# A nanobody against a Sporocytophaga TonB family protein

The target was a TonB family protein from Sporocytophaga, possibly a single domain of it.

Target sequence: MHKIVFTASFLMFSSVVSFSQTSNKNFAVSKTKETSYVNGEDDLYGFIFKHLKYSEEAKAKKIEGEVMVSFFVEKDSSITNIKILRDMGYGCGDSIRALFKNIKYVPAQENGVAVRSNVMVNIPVRSH

Starting nanobody, numbered sequentially along the chain: QVQLVESGGGLVQAGASLRLSCAASGSIADISKGTMGWYRQAPGKQRELVAAIRIASFRLNYADSVKGRFTISRDRAKNMVYLQMNSLKPEDTAVYYCNFRLRDPTLDENSWGQGTQVTVSS

Modelled complex:
Amino acid sequence: MHKIVFTASFLMFSSVVSFSQTSNKNFAVSKTKETSYVNGEDDLYGFIFKHLKYSEEAKAKKIEGEVMVSFFVEKDSSITNIKILRDMGYGCGDSIRALFKNIKYVPAQENGVAVRSNVMVNIPVRSH
Amino acid sequence: QVQLVESGGGLVQAGASLRLSCAASGSIADISKGTMGWYRQAPGKQRELVAAIRIASFRLNYADSVKGRFTISRDRAKNMVYLQMNSLKPEDTAVYYCNFRLRDPTLDENSWGQGTQVTVSS
Repeated sequence: MHKIVFTASFLMFSSVVSFSQTSNKNFAVSKTKETSYVNGEDDLYGFIFKHLKYSEEAKAKKIEGEVMVSFFVEKDSSITNIKILRDMGYGCGDSIRALFKNIKYVPAQENGVAVRSNVMVNIPVRSH
Repeated sequence: QVQLVESGGGLVQAGASLRLSCAASGSIADISKGTMGWYRQAPGKQRELVAAIRIASFRLNYADSVKGRFTISRDRAKNMVYLQMNSLKPEDTAVYYCNFRLRDPTLDENSWGQGTQVTVSS
């Protein structure tokens, strides 16, 4: 049985080898569940939009851009080691760091067990 | 269905930079539930992931071979995804494809662009 391997998803939802029950892979040998924002992936933008604080300078200059941030999601859902990898100035990086100190993610899982994972996100910011 | 149009490829010298663009069209709900990314295929090789961004969570992923050199980004207002490629090497020579895939793989929502050639001379 041939399968197309060039599929774009680096999300590991599908079994890699799709034959016989001796390859009963759904018993978690290659099963991963990636970490996600605790209120659901689709709600992260709305949370950031509602809660991100902008400096008076940022608001006056009507800034628009992106802030790249990385962090670890711990097995207990806490976020640690928040790093601003690309800032755009105007205090945006510090505001993102402050916002993320109190946010929670559902931890990643390997074979049903919570694991620590690294997350990198490119957060859109718009002061106007 | 999502339609994808790439641009920005070309011939450059090693060490140069290039920016690829991917314009996406289709239902906003469809796009928001998926991952956009760049793949590349060199002659005689299988297509491989270069960089991806999950639209709803802004989650980024990079191939190890391009980390620190390539940056994927998105212009939300224009529904564009970009690949900034810095410090280009001859081994980056390939056809680069834009891809869209739903997070929940029903196996039938996997859209590809036409591809754009990037050639890096030594």

All structures and outcomes here came from a prediction model rather than from experiment, and real binding may differ.

## Around the target's Asp42 and Tyr45

The first round changed the binder's lysine 33 to tyrosine and asparagine 99 to methionine, and the binder was predicted to hold the target less firmly. Lys33, in CDR1, had formed a salt bridge with Asp42 on a target helix, whereas Asn99, in CDR3, had no steady contact. The variant could not be placed on the target with confidence. Losing the charge pair was a plausible cause, but the two mutations could not be judged separately. The starting design remained the reference, the best design so far and the one on which the next round was built.

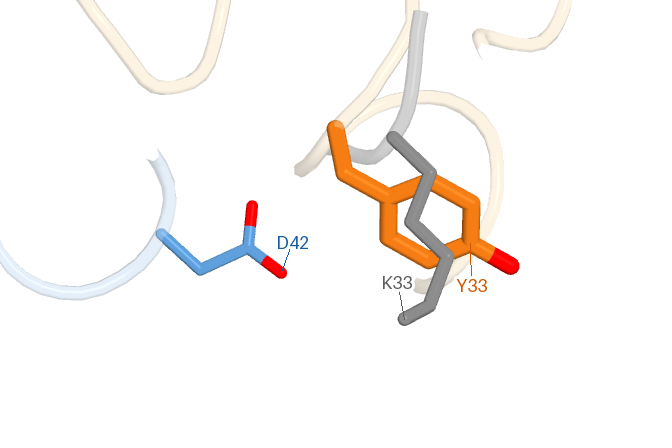
Lysine 33 to tyrosine near the target's Asp42, with the variant laid onto the earlier pose, the old side chain in gray, the new one in orange and target residues in blue. Each close-up shows one of several predicted models, with close polar atoms joined by dashes; the text counts only contacts that most of the models share.

Next came phenylalanine 58 to isoleucine, in CDR2, and the predicted affinity trailed that of the reference. Phe58 had done two jobs: its ring packed against the target's Tyr45 and Pro124, and its backbone hydrogen-bonded to that of Asn122 in a target strand. With isoleucine, no reliable pose emerged. A short, branched side chain probably could not replace a flat ring against those two cyclic residues, and the mutation was dropped.

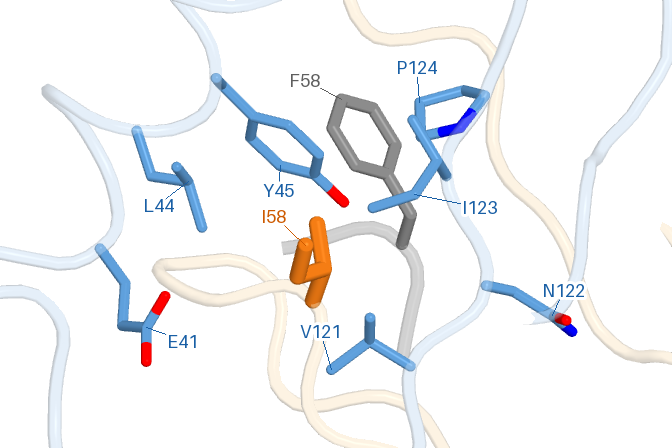
Phenylalanine 58 to isoleucine, with target residues including Tyr45, Asn122 and Pro124.

Against the same reference, phenylalanine 58 to leucine was predicted to leave a poorer binder. Leucine is closer to phenylalanine in shape, since it does not branch at the beta carbon, yet its pose was also uncertain. Taken with isoleucine, this suggested that hydrophobicity alone did not satisfy Tyr45 and Pro124. Phe58 stayed.

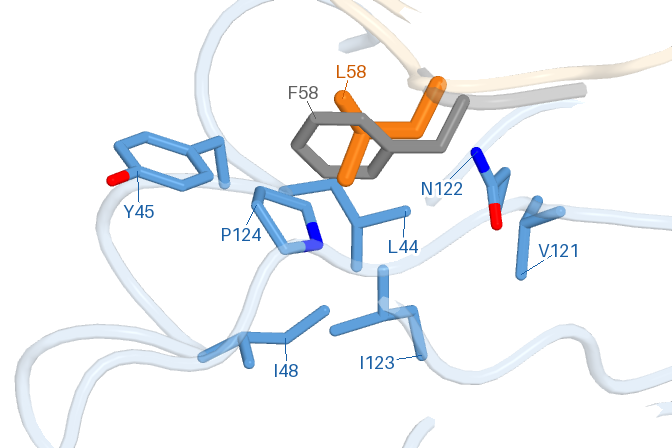
Phenylalanine 58 to leucine, with target residues including Leu44, Tyr45 and Pro124.

## The acidic patch of Glu34, Glu41 and Asp42

With arginine 54 to glycine, the binder was expected to hold the target about as firmly as before. In the reference, this CDR2 arginine formed salt bridges with both Glu34, in a target loop, and Glu41, on the helix. Glycine can form neither, so the contacts did not explain the even result. The bridges may have been worth less than they looked, though the variant's uncertain pose made that a tentative reading. Arg54 was retained.

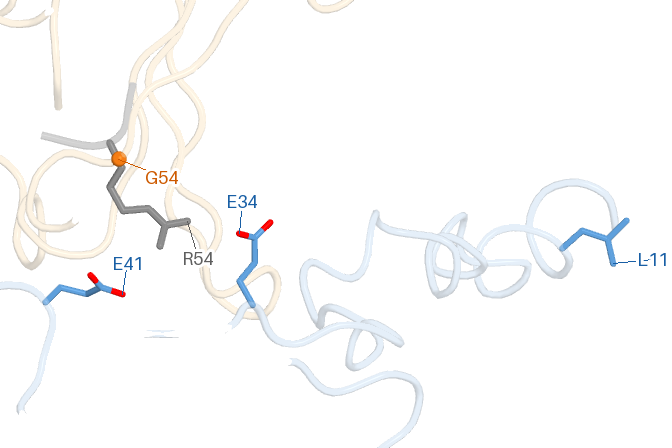
Arginine 54 to glycine, with the target's Leu11, Glu34 and Glu41.

The computed affinity with arginine 54 to phenylalanine fell short of the reference's, and no convincing docked arrangement was found. Glycine had removed the same charge without an evident penalty, so the lost salt bridges were unlikely to be the whole story. More probably, a bulky nonpolar ring sat badly beside two carboxylates that favor water or polar partners. The reference was unchanged.

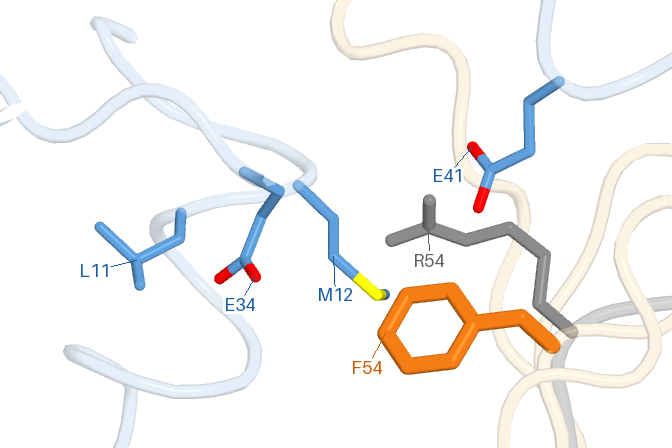
Arginine 54 to phenylalanine, with the target's Leu11, Met12, Glu34 and Glu41.

Alanine 56 to lysine, also in CDR2, was predicted to make a better binder than the reference. Ala56 had packed against the target's Asp42, and Lys56 did the same in a shifted pose, without forming a salt bridge. The longer side chain may have offered more packing surface, and its positive charge may have suited the acidic surroundings at a distance, but the contacts alone did not account for the gain. This variant became the reference.

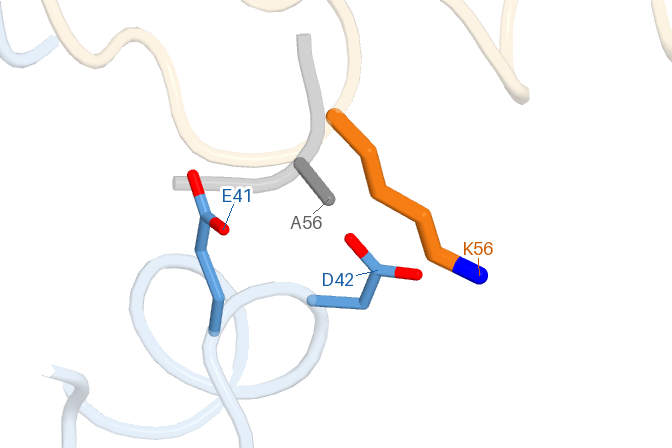
Alanine 56 to lysine, with the target's Glu41 and Asp42.

With lysine 56 to serine and arginine 103 to lysine together, the modelled hold on the target weakened. Both binder positions had addressed Asp42, Lys56 by packing and Arg103, from CDR3, through a salt bridge. Serine gave up length and charge, while lysine kept the charge at 103 but lacked the forked guanidinium group that pairs well with a carboxylate. The pose was too uncertain to show which mattered, and neither mutation was kept.

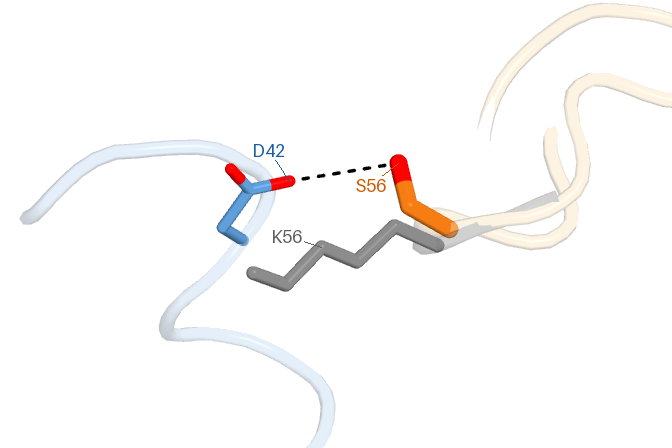
Lysine 56 to serine, with the target's Asp42.

## Where CDR2 meets the helix and the strand

The predicted affinity with phenylalanine 58 to lysine lay far below that of the reference, and the variant had no dependable pose. A flexible chain ending in a charge had replaced the ring that lay against the target's Tyr45 and Pro124. Positive charge, welcome enough near Asp42, apparently could not stand in for ring packing at this less polar spot. The mutation was discarded.

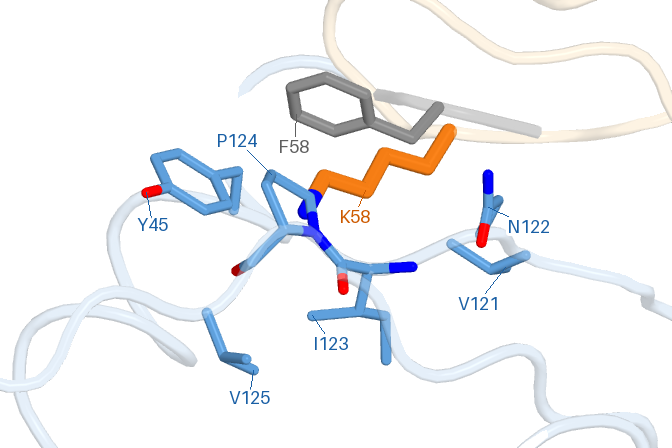
Phenylalanine 58 to lysine, laid onto the earlier pose, with target residues including Tyr45, Asn122 and Pro124.

Serine 57 to glycine was predicted to leave a much poorer binder than the reference. Ser57 had only packed against the target's Glu41, a modest contact for so large an effect, and the variant could not be positioned reliably. Glycine makes a backbone more flexible, so it may have loosened the loop immediately before Phe58 and its hydrogen bond to the target strand. Ser57 stayed.

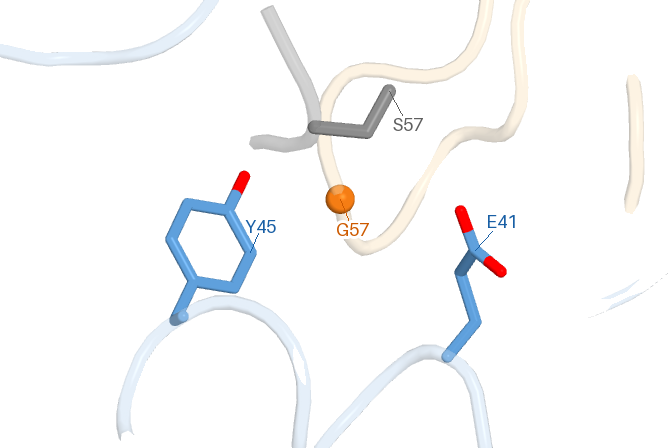
Serine 57 to glycine, with the target's Glu41 and Tyr45.

With arginine 54 to glutamine and phenylalanine 58 to glutamate, the binder was expected to hold the target far less firmly, and its placement was unresolved. The pair removed Arg54's salt bridge to Glu34 and the ring on Tyr45 and Pro124, while adding negative charge near the target's Glu66. Earlier rounds made position 58 the likelier source of trouble, but neither mutation was tested alone. Both were dropped.

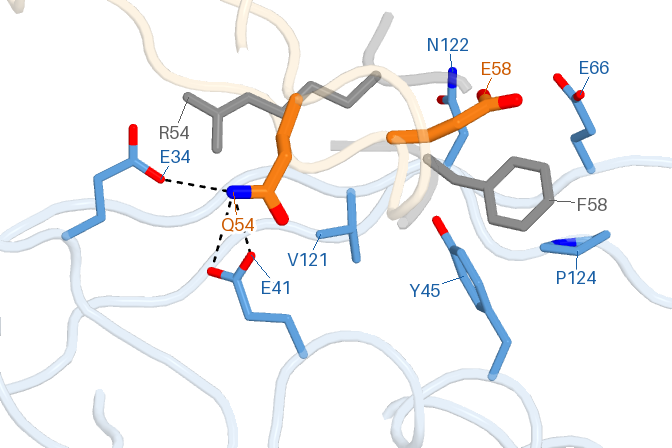
Arginine 54 to glutamine and phenylalanine 58 to glutamate, with target residues including Glu34, Tyr45, Glu66 and Pro124.

Lysine 56 to arginine, combined with phenylalanine 58 to tyrosine, gave a computed affinity roughly equal to the reference's. The pose shifted, but Arg56 still packed on Asp42, and Tyr58 preserved both the packing on Tyr45 and Pro124 and the backbone hydrogen bond to Asn122. This was consistent with a long basic side chain suiting position 56 and an aromatic ring suiting 58, although opposing effects could have cancelled. The reference kept Lys56 and Phe58.

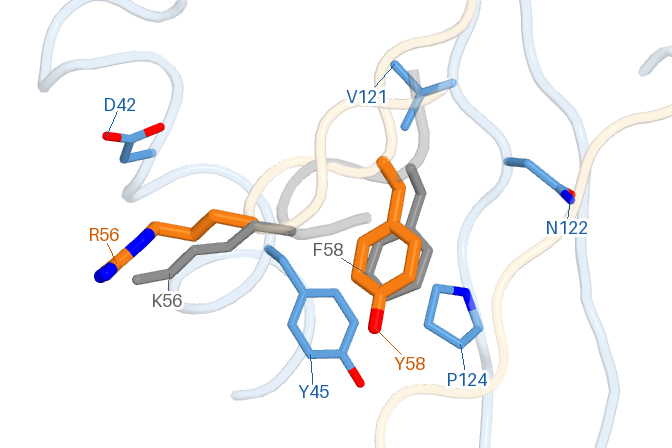
Lysine 56 to arginine and phenylalanine 58 to tyrosine, with target residues including Asp42, Tyr45 and Pro124.

## The Glu34 loop and the strand edge

Against the reference, asparagine 61 to tyrosine was predicted to give a better binder. Asn61, in CDR2, had made no lasting contact with the target. Tyr61 reached Glu34, both hydrogen-bonding to it and packing against it, and in the shifted pose the binder's Arg59 also packed on Glu34. Tyrosine plausibly suited a glutamate because it offers a hydrogen-bond donor for the carboxylate and a ring for the aliphatic stem. The variant, carrying Lys56 and Tyr61, became the reference.

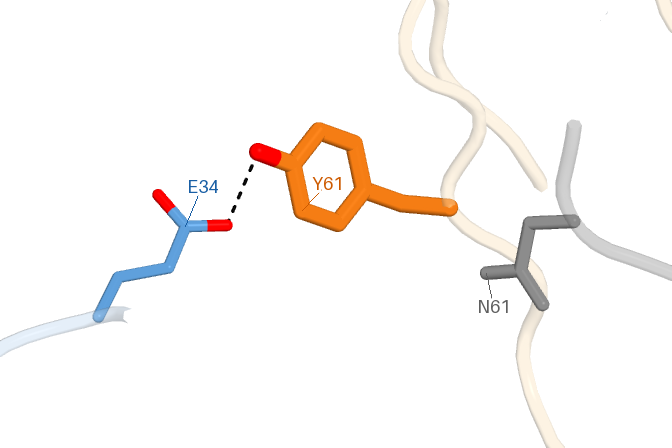
Asparagine 61 to tyrosine, with the target's Glu34.

With arginine 54 to lysine, the modelled hold on the target was about as firm as before. In this reference, Arg54 formed a salt bridge with Glu34 and packed on Glu41. Lys54 kept the bridge and lost the packing as the pose moved, which suggested that the Glu41 contact contributed little. The reference stayed as it was.

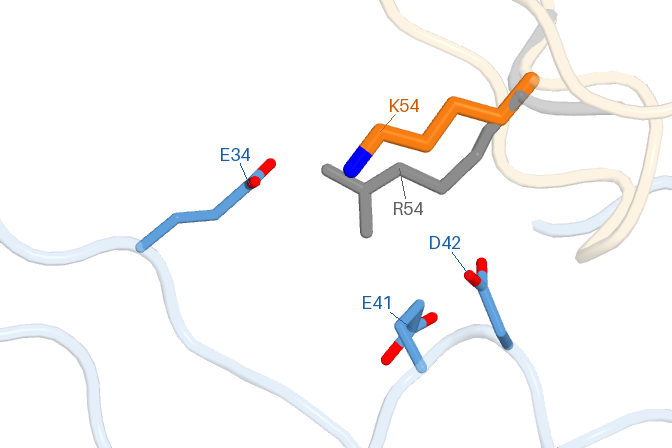
Arginine 54 to lysine, with the target's Glu34, Glu41 and Asp42.

The affinity expected from phenylalanine 58 to arginine trailed that of the reference, although the interface looked richer. Arg58 kept the packing on Tyr45 and Pro124 and the backbone bond to Asn122, and added packing on Asn122 and a salt bridge to Glu66. The pose shifted, and the backbone of the binder's Ser57 gained a hydrogen bond to Tyr45. Perhaps the planar guanidinium imitated a ring only in part, and the new bridge did not repay the cost of ordering and partly burying a charged side chain. Phe58 was retained.

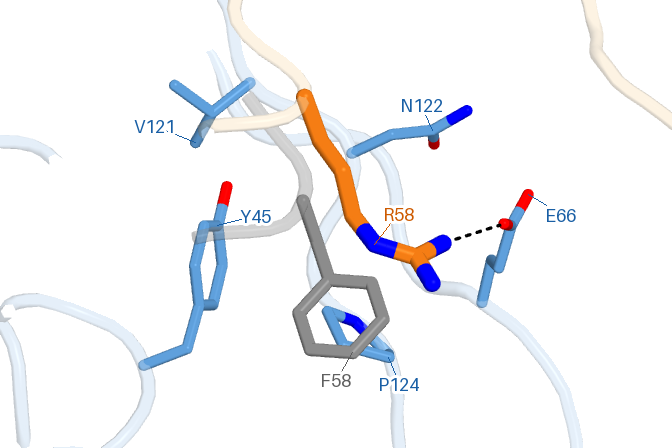
Phenylalanine 58 to arginine, with target residues including Tyr45, Glu66, Asn122 and Pro124.

Arginine 54 to lysine, paired with leucine 60 to valine, was predicted to leave a better binder than the reference. Lys54 again kept the Glu34 salt bridge and gave up Glu41. Leu60, in CDR2, had packed on the target's Met68, Met120, Val121 and Asn122; Val60 packed only on Met120 but preserved the backbone hydrogen bond to it. In the shifted pose, the backbone of the binder's Ile72 gained a hydrogen bond to Asn122.

Because Lys54 alone had made no clear difference to this same reference, the gain pointed to valine, by itself or in concert with the lysine. Valine favors an extended backbone, and its smaller size may have let the binder settle better against the target strand. Both mutations were carried forward.

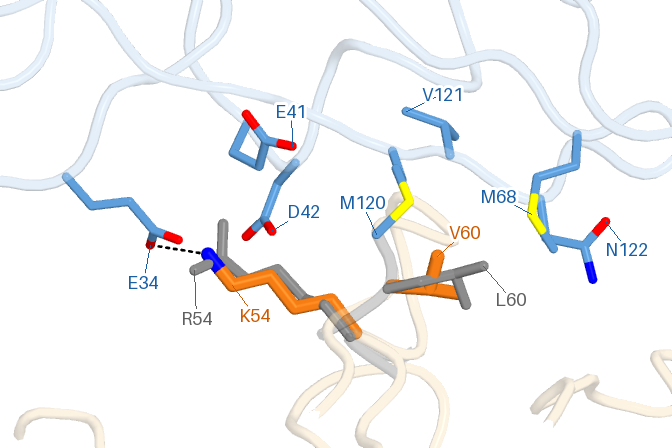
Leucine 60 to valine and arginine 54 to lysine, with target residues including Glu34, Met68, Met120 and Asn122.

## The complex as a whole

That variant was the best overall, with a confidently modelled interface and far better predicted binding than the start. It differed from the starting nanobody at Lys54, Lys56, Val60 and Tyr61, all in CDR2.

Final sequence: QVQLVESGGGLVQAGASLRLSCAASGSIADISKGTMGWYRQAPGKQRELVAAIKIKSFRVYYADSVKGRFTISRDRAKNMVYLQMNSLKPEDTAVYYCNFRLRDPTLDENSWGQGTQVTVSS

The binder's framework also took part: Tyr62 packed on Met120, Thr71 hydrogen-bonded to Arg86, Ile72 bonded through its backbone to Asn122, and Arg76 hydrogen-bonded to Tyr45 and packed on Tyr45 and Pro124. The initial salt bridges from Lys33 and Arg103 to Asp42 were no longer seen.

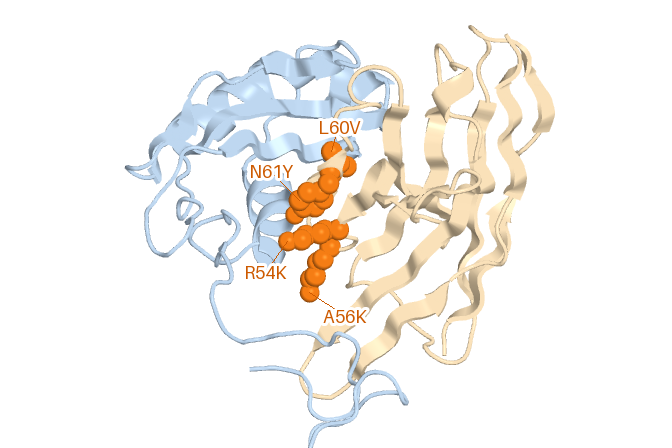
The final complex, with the target in pale blue, the binder in pale orange and side chains that differ from the start as orange spheres.

## What the target asked of a binder

The predictions favored a CDR2 whose backbone paired with the target strand at Met120 and Asn122, through binder positions 60 and 58. Position 58 was best served by an aromatic ring against Tyr45 and Pro124, either phenylalanine or probably tyrosine. At position 60, compact valine was preferred to leucine, at least alongside Lys54.

On the acidic side, the predictions favored basic and hydrogen-bonding residues: lysine or perhaps arginine at 56 against Asp42, serine at 57 against Glu41, and tyrosine at 61 against Glu34. Arg59, never varied, formed salt bridges with Glu34 and Glu41, while position 54 accepted lysine or arginine and may not have needed its charge.

They argued against aliphatic or charged residues at 58, even one that added a salt bridge, against glycine at 57, and against a bulky nonpolar ring at 54.